Mutating an antibody Fv against a cell-cycle regulation HIT-like protein

The target is the cell-cycle regulation HIT-like protein from Candidatus Kinetoplastibacterium.

Target sequence: MNDDCIFCKIIKKDLPAKIVFEDKEFIVFCDKNPIAKLHLLLVTRTHIESLQNISNNDSEWLGRMISIIPKLAIDNGCKDGFRIVSNAGINSGQEVPHLHFHILGGRDLHRKML

Starting Fv, with heavy (HC) and light (LC) chains each numbered sequentially: VH: QVQLVQSGAEVKKPGSSVKVSCKASGYTFTSYLMHWVRQAPGQGLEWIGYIAPYNGQTEYNQKFKDKATITADESTNTAYMELSSLRSEDTAVYYCARLSTDRAYWGQGTLVTVSS VL: DIQMTQSPSTLSASVGDRVTITCSASSSVSYVHWYQQKPGKAPKLLIYTTDDLQSGVPARFSGSGSGTEFTLTISSLQPDDFATYYCHQDYGYDYTFGQGTKVEVK

This is the structural model for those sequences.
Amino acid sequence: MNDDCIFCKIIKKDLPAKIVFEDKEFIVFCDKNPIAKLHLLLVTRTHIESLQNISNNDSEWLGRMISIIPKLAIDNGCKDGFRIVSNAGINSGQEVPHLHFHILGGRDLHRKML
Amino acid sequence: QVQLVQSGAEVKKPGSSVKVSCKASGYTFTSYLMHWVRQAPGQGLEWIGYIAPYNGQTEYNQKFKDKATITADESTNTAYMELSSLRSEDTAVYYCARLSTDRAYWGQGTLVTVSS
Amino acid sequence: DIQMTQSPSTLSASVGDRVTITCSASSSVSYVHWYQQKPGKAPKLLIYTTDDLQSGVPARFSGSGSGTEFTLTISSLQPDDFATYYCHQDYGYDYTFGQGTKVEVK
């Protein structure tokens, strides 16, 4: 099977993206079709399909993943609030089957999501 | 096997232009960025820019933004870089390269010499 | 642009020597890559993401570092290792190379 995962291609620098942060475990880039003033995608470099595919053995790197988010949001102008969303599986509307968090922020953020 | 084959050496007068080609084989041309990198005689490597062949999107080093134009023809699996308004300081070996995080493939280089 | 500065610019060494080359970034990067280049040849990737050896690269090559400081080490220099070495970073699609370190026969 050819590699058709768009996020895997961005991770390998085979497709372009506006990168905000990256290290050996994670990469963060701007969503091409933002729904808020700040819309970042925090993505695992390892291809993991969704949160449905993790276990207790993953706690340490998941903790590191979450810990990146506050600084990213603050450094990008969202110190007064941000939203984190991860869609896991078909019933959540997940379109790219590669584990990622949406980081959303800005005064235009829709408050009625929950 | 991945192969990048570049056009031959060029000797040019100041003020003219040159177009260097890079023909790719052994992989799906539209699935990867193509980079251009130069190396002046006795000097280090300088990144010029890239093209995404599937849609023609380019990015350039600011230094080369008004000097280089990168294009691709997906029907021939060939990338091109055109250098305009050549000056003697543009004398260099120019490489095309496919640069992934964990792999790199380089063309053989094209020497462009600019002299009166 | 993130500037990459290598030290030393030239290094004279003998076969069997331990060689260390350093690379300093003008601002923090998450990792660097190391290339080897011999005269008349294209660069060859040796180490990617700071410390991962490319397939076929001898185990005498190693890399380390973080933040702004990175090193390439050759534990026991061999005749094939006389070449110019470049560090390279691609953080955020900002592609820059160090100025190079030439390793030559003492």

Every structure and change in binding described here is a computed prediction, not a measurement.

1. Is a colleague right to think that HC T101H binds more poorly than the starting design, the first parent? Yes, predicted binding is weaker. In the parent, this CDR-H3 threonine hydrogen-bonds to the backbone of target I11 and K12 and rests against K12. The candidate cannot be placed reliably on the target, but a histidine ring may be too bulky so close to that backbone.

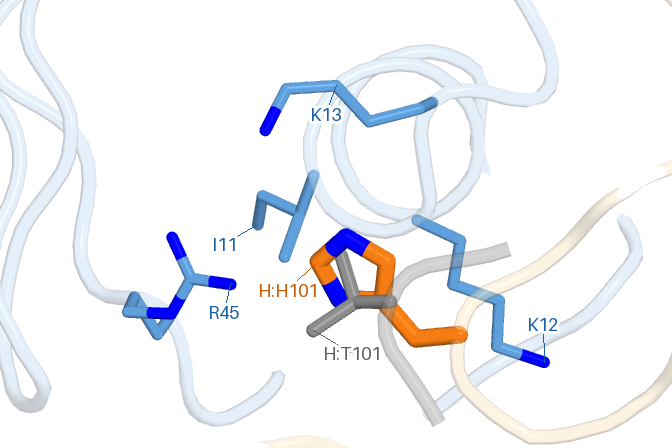
HC T101H near target I11, K12 and K13, with the old side chain gray, the new one orange and target residues blue. Throughout, dashed lines are the polar contacts of just the one model drawn; the discussion ignores those that don't recur across predictions.

2. If the binder carried HC Y32R/LC Y31W, would binding get stronger? No, it is predicted to weaken. HC Y32 lies against target D14, while LC Y31 hydrogen-bonds to target E22 and touches D23. Arginine gives up an aromatic ring, and tryptophan trades a hydroxyl for bulk. The bound arrangement is uncertain, and either mutation could contribute.

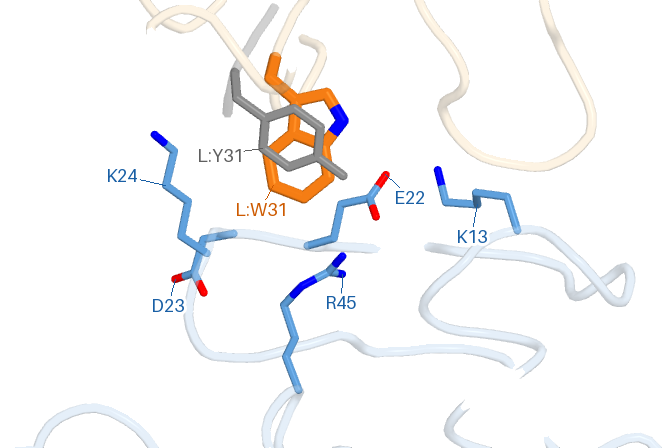
LC Y31W beside target E22, D23 and K24.

3. Does HC L33M/HC T101P/LC G92T make this a weaker binder? Yes, far weaker in the prediction, with no dependable bound structure. All three parent residues make backbone hydrogen bonds: HC L33 to target D14, HC T101 to target K12 and LC G92 to target E22. Proline lacks a backbone NH and threonine is less flexible than glycine, so these bonds may suffer, though no single mutation can be blamed.

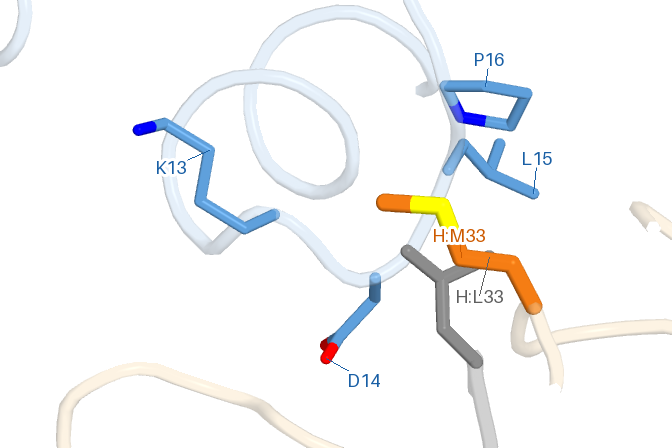
HC L33M beside target D14, L15 and P16.

4. Does HC Y32R alone make the binder stickier? No, it is modelled as less sticky. Arginine might seem a natural partner for target D14, which the tyrosine touches, but no reliable structure supports that pairing. A positive charge may sit poorly near target K9.

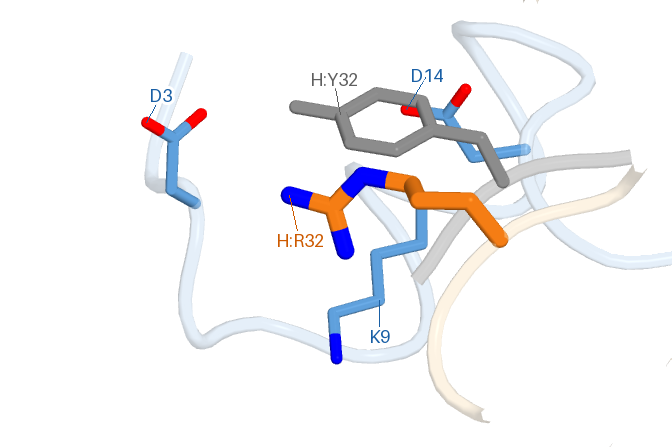
HC Y32R with target D3, K9 and D14.

5. Could HC L99E/LC D51E give a tighter hold? No, the predicted hold is much looser, and the fit is unresolved. HC L99 only grazes target K13, whereas LC D51 forms a salt bridge with target K24. A charge replacing leucine might unsettle CDR-H3, or the longer acid might misalign the salt bridge.

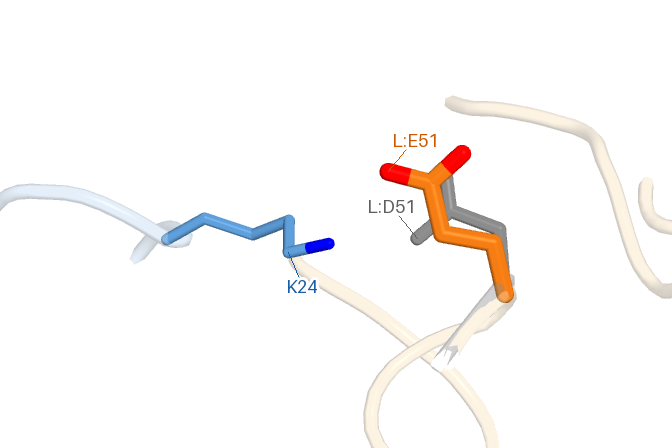
LC D51E and target K24, with the candidate laid onto the parent's pose.

6. True or false: HC S31I/LC Y93W weakens binding? True, predicted binding falls sharply. HC S31 merely brushes target K9 and D14. LC Y93 hydrogen-bonds to the backbone of target I10 and L15 and nestles among K13, L15, P16 and I19. Both replacements add bulk and remove a hydroxyl, but without a trustworthy complex the cause stays open.

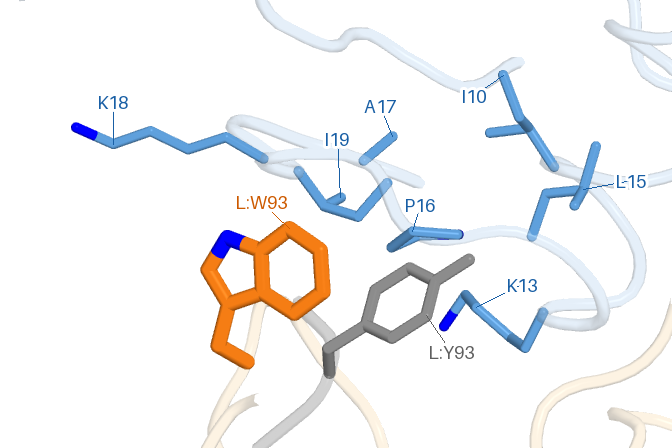
LC Y93W among target I10, K13, L15, P16 and I19.

7. Does HC S31G/A52L bind more poorly than the parent, as a colleague suspects? No, it is predicted to bind more strongly. Where serine made only glancing contact, HC G31 forms a backbone hydrogen bond to target K9, and neighboring HC Y32 now leans on K9 too. HC L52 reaches target L15 as well as the P16 that alanine touched. A closer loop and fuller hydrophobic cover may both help, despite HC R103 now lying near the like charge of target K12. This candidate becomes the parent.

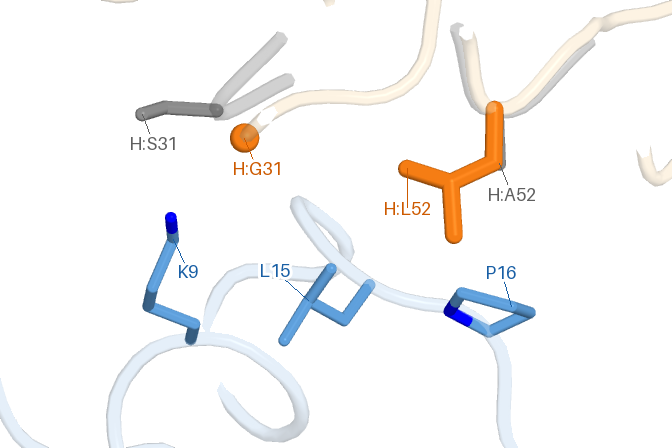
HC S31G/A52L with target K9, L15 and P16.

8. Would binding strengthen with HC Y32F/LC Y93R? No, it is expected to stay about the same, and the parent is kept. HC F32 retains the contacts with target K9 and D14, suggesting that the hydroxyl is dispensable. LC R93 loses the tyrosine's hydrogen bonds to the backbone of target L15 and A17 and its packing against P16, A17 and I19. The contacts do not explain why this costs so little.

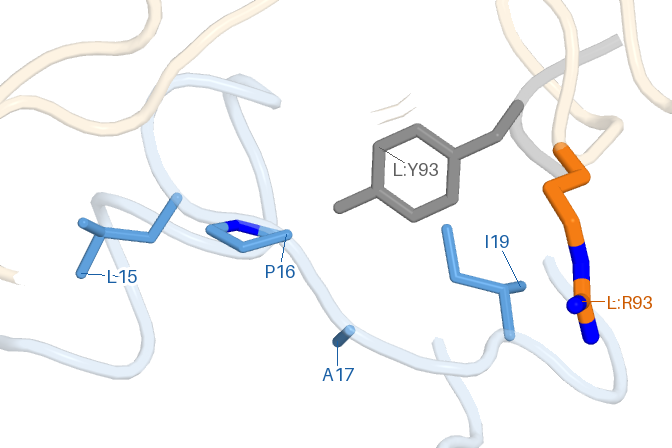
LC Y93R with target L15, P16, A17 and I19.

9. Does HC Y32M/LC Y95V make a weaker binder? Yes, a much weaker one by prediction. HC M32 still touches target D14 but leaves K9, and LC V95 lacks the tyrosine's faint contact with target K13. The hydrogen bond from HC G31 to target K9 also goes, as does a salt bridge from HC D102 to target K12. A ring at HC 32 may brace this region, although the LC mutation could matter as much.

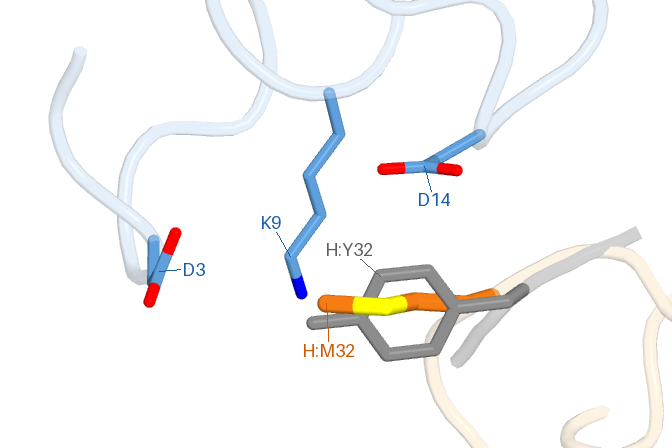
HC Y32M with target D3, K9 and D14.

10. Is the binder stickier with HC T30S/LC Y31L/LC Y91F? Yes, it is computed to be stickier. LC F91 lies along target I19, V20, F21 and E22, where tyrosine met only E22. LC L31 gives up a hydrogen bond to target E22 but extends its packing to D23 and K24. HC 30 makes no lasting contact before or after. Meanwhile, LC Y93 leaves target P16 and shifts a hydrogen bond from the backbone of A17 to that of K18, and HC R103 is no longer close to target K12. Phenylalanine plausibly suits the largely hydrophobic strand, but its share is not isolated. All three mutations pass into the new parent.

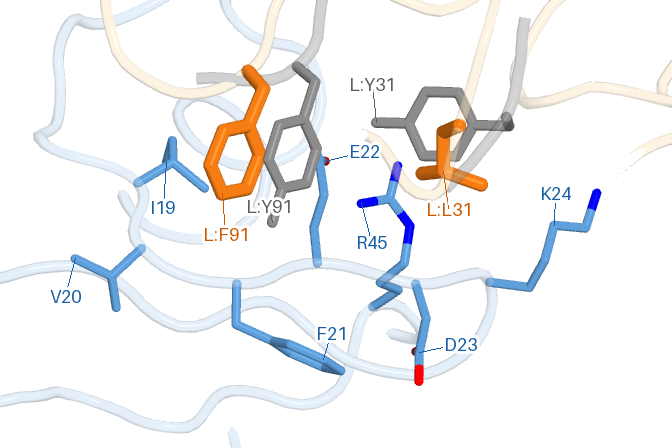
LC Y31L/Y91F along target I19 through K24.

11. Could HC R98L tighten the hold? No, the modelled hold stays similar, so the parent stands. Arginine only skims target D14, and leucine makes no persistent contact. This charge seems to add little at the interface.

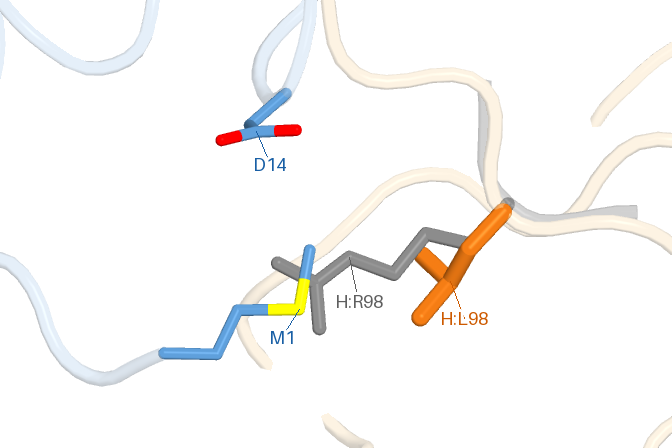
HC R98L with target M1 and D14.

12. True or false: HC L33A/L52M/R98Q makes a weaker binder? True, it is predicted to be far weaker, with no well-defined binding position. HC L33 and L52 both cover target L15 and P16, and L33 also holds target D14. Since HC 98 tolerates leucine, suspicion falls mainly on disturbing this hydrophobic pair, perhaps through the gap left by alanine.

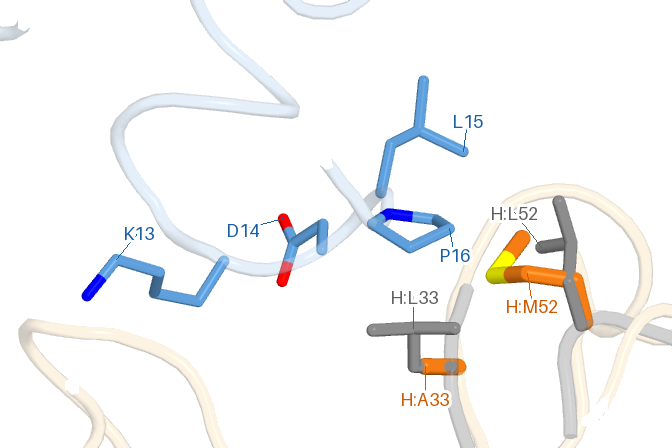
HC L33A/L52M beside target D14, L15 and P16.

13. A colleague expects HC G31S/L52A/Q57E to bind more poorly than the parent; does it? Yes, the prediction agrees. HC S31 loses the hydrogen bond to target K9, HC A52 leaves target L15 and P16, and HC E57 exchanges packing on target P16 for a faint touch on K32. HC Y32 and L33 also release target K9 and D14, respectively, though HC Y54 gains target L15. Undoing candidate 7 probably matters, but the glutamate may contribute too.

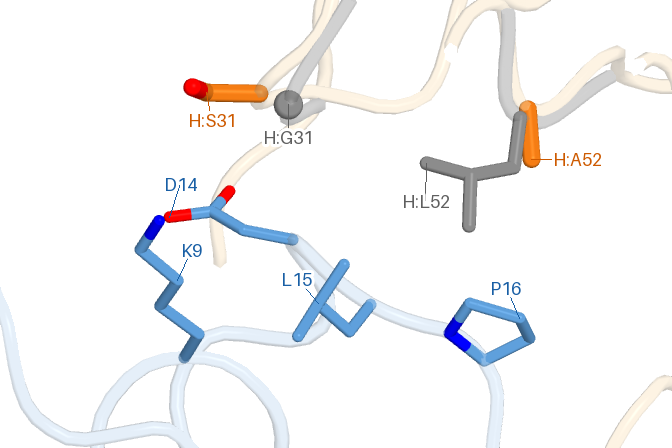
HC G31S/L52A with target K9, D14, L15 and P16.

14. If the binder carried HC G31K/L52W/L99W, would it bind more strongly? No, computed binding weakens greatly. HC W52 still covers target L15 and P16, and HC W99, like leucine, hardly reaches the target. HC K31 loses the hydrogen bond to target K9, and HC Y32 loses K9 as well. Across the interface, LC L31 leaves target E22 and LC T49 drops a hydrogen bond to target K24, though LC Y93 gains one to target A17. The three larger side chains may together shift how the Fv sits.

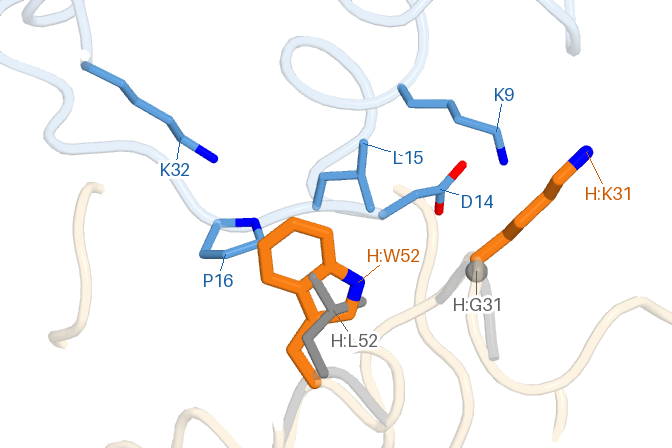
HC G31K/L52W with target K9, D14, L15 and P16.

15. Does HC L33Y weaken the binder? Yes, severely, according to the prediction. Leucine pairs backbone to backbone with target D14 and fits against D14, L15 and P16. No credible complex emerges with tyrosine, whose long, rigid side chain probably overfills this space.

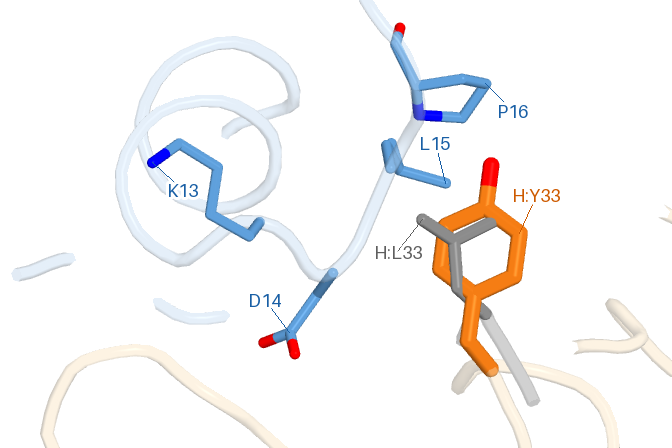
HC L33Y beside target K13 through P16.

16. Does LC G92R make the binder stickier? No, it is modelled as about equally sticky and is not carried forward. Glycine scarcely meets target A17 and I19 in this parent. Arginine hydrogen-bonds to the backbone of target I19, and LC Y93 to that of A17. The cost of ordering a long, charged side chain may cancel these gains.

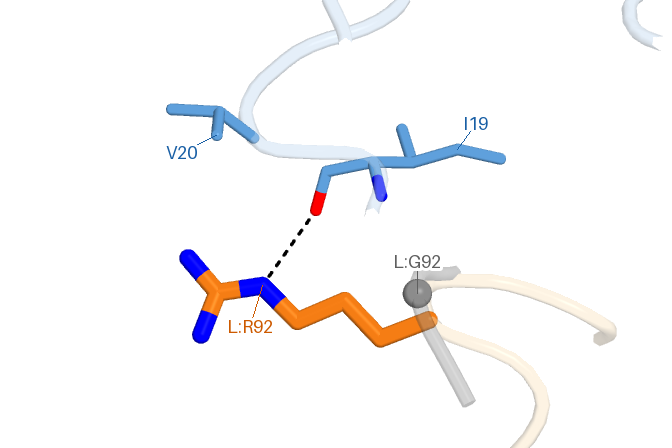
LC G92R with target I19 and V20.

17. Could HC G31P/Y50F/L99I give a tighter hold? No, a looser one is predicted. HC F50 keeps the contact with target P16, and HC I99 remains marginal. HC P31 loses the hydrogen bond to target K9, and HC Y32 again parts from K9. LC Y93 regains target P16 but loses its hydrogen bond to K18. Every replacement of HC G31 has lost the same K9 contacts, which points to a role for glycine, although other mutations were always present.

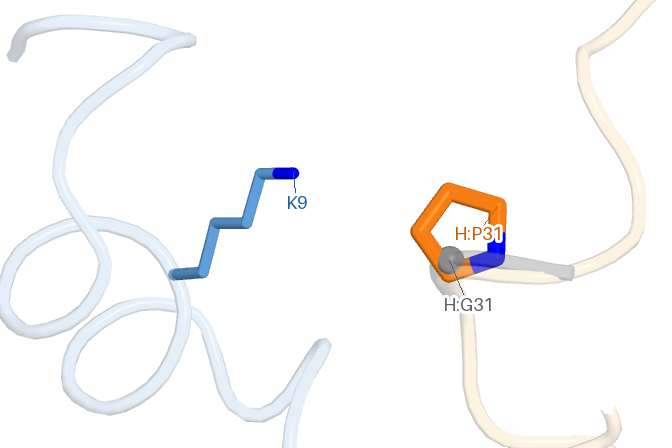
HC G31P beside target K9.

18. True or false: LC D94P makes a weaker binder? False, predicted binding is stronger, and this candidate becomes the parent. Neither residue has a stable contact with the target, and adjacent LC Y93 loses its packing on target A17 and its hydrogen bond to K18. The contacts therefore do not explain the gain; proline may stiffen CDR-L3 in a useful shape.

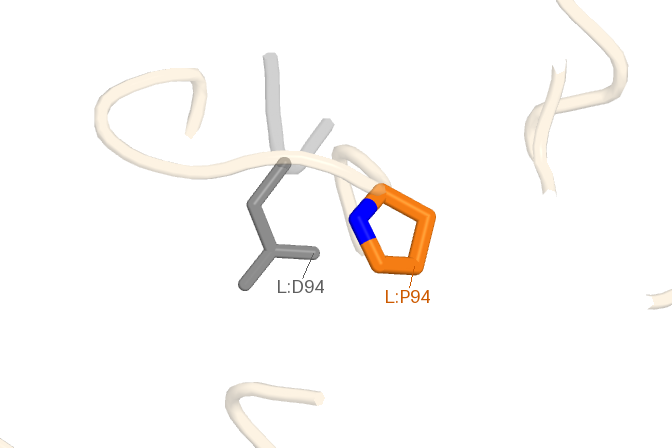
LC D94P, with no target residue near enough to be drawn.

The best design is candidate 18, which carries HC T30S/S31G/A52L and LC Y31L/Y91F/D94P. It is predicted to bind far better than the starting Fv, and its interface is modelled with confidence.

Final sequence: VH: QVQLVQSGAEVKKPGSSVKVSCKASGYTFSGYLMHWVRQAPGQGLEWIGYILPYNGQTEYNQKFKDKATITADESTNTAYMELSSLRSEDTAVYYCARLSTDRAYWGQGTLVTVSS VL: DIQMTQSPSTLSASVGDRVTITCSASSSVSLVHWYQQKPGKAPKLLIYTTDDLQSGVPARFSGSGSGTEFTLTISSLQPDDFATYYCHQDFGYPYTFGQGTKVEVK

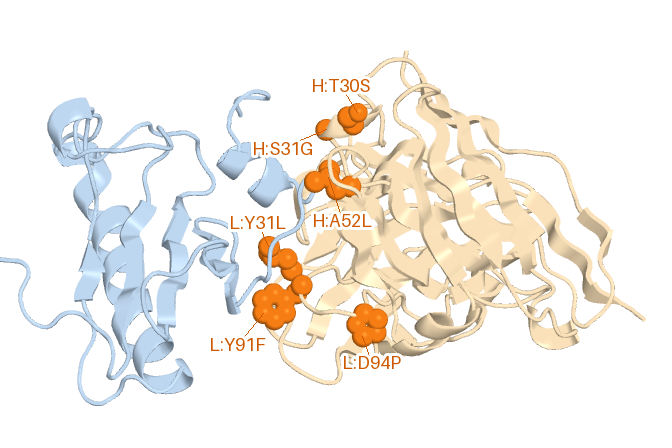
The final complex, with the target pale blue, the binder pale orange and side chains that differ from the start as orange spheres.

On the HC side, the predictions favor close, moderately sized hydrophobic cover for target L15 and P16: leucines at HC 33 and 52, supported by HC Y50 and Q57. Near target K9 they favor glycine at HC 31 and an aromatic ring at HC 32. Small polar residues complete this side, with HC S100 hydrogen-bonding to target D14 and HC T101 to the backbone of target I11 and K12.

On the LC side, they favor nonpolar packing along target I19 through K24, supplied together by LC F91 and L31, and proline at LC 94, just off the interface. The best design also keeps acids opposite the target's lysines, with LC D51 and D52 facing K24 and LC D90 facing K13.

The clearest things to avoid, each predicted to weaken binding by itself, are tyrosine at HC 33, arginine at HC 32 and histidine at HC 101. Combined mutations also argue, less directly, against replacing HC G31 or L52. An extra hydrogen bond, as with arginine at LC 92, does not guarantee better predicted binding.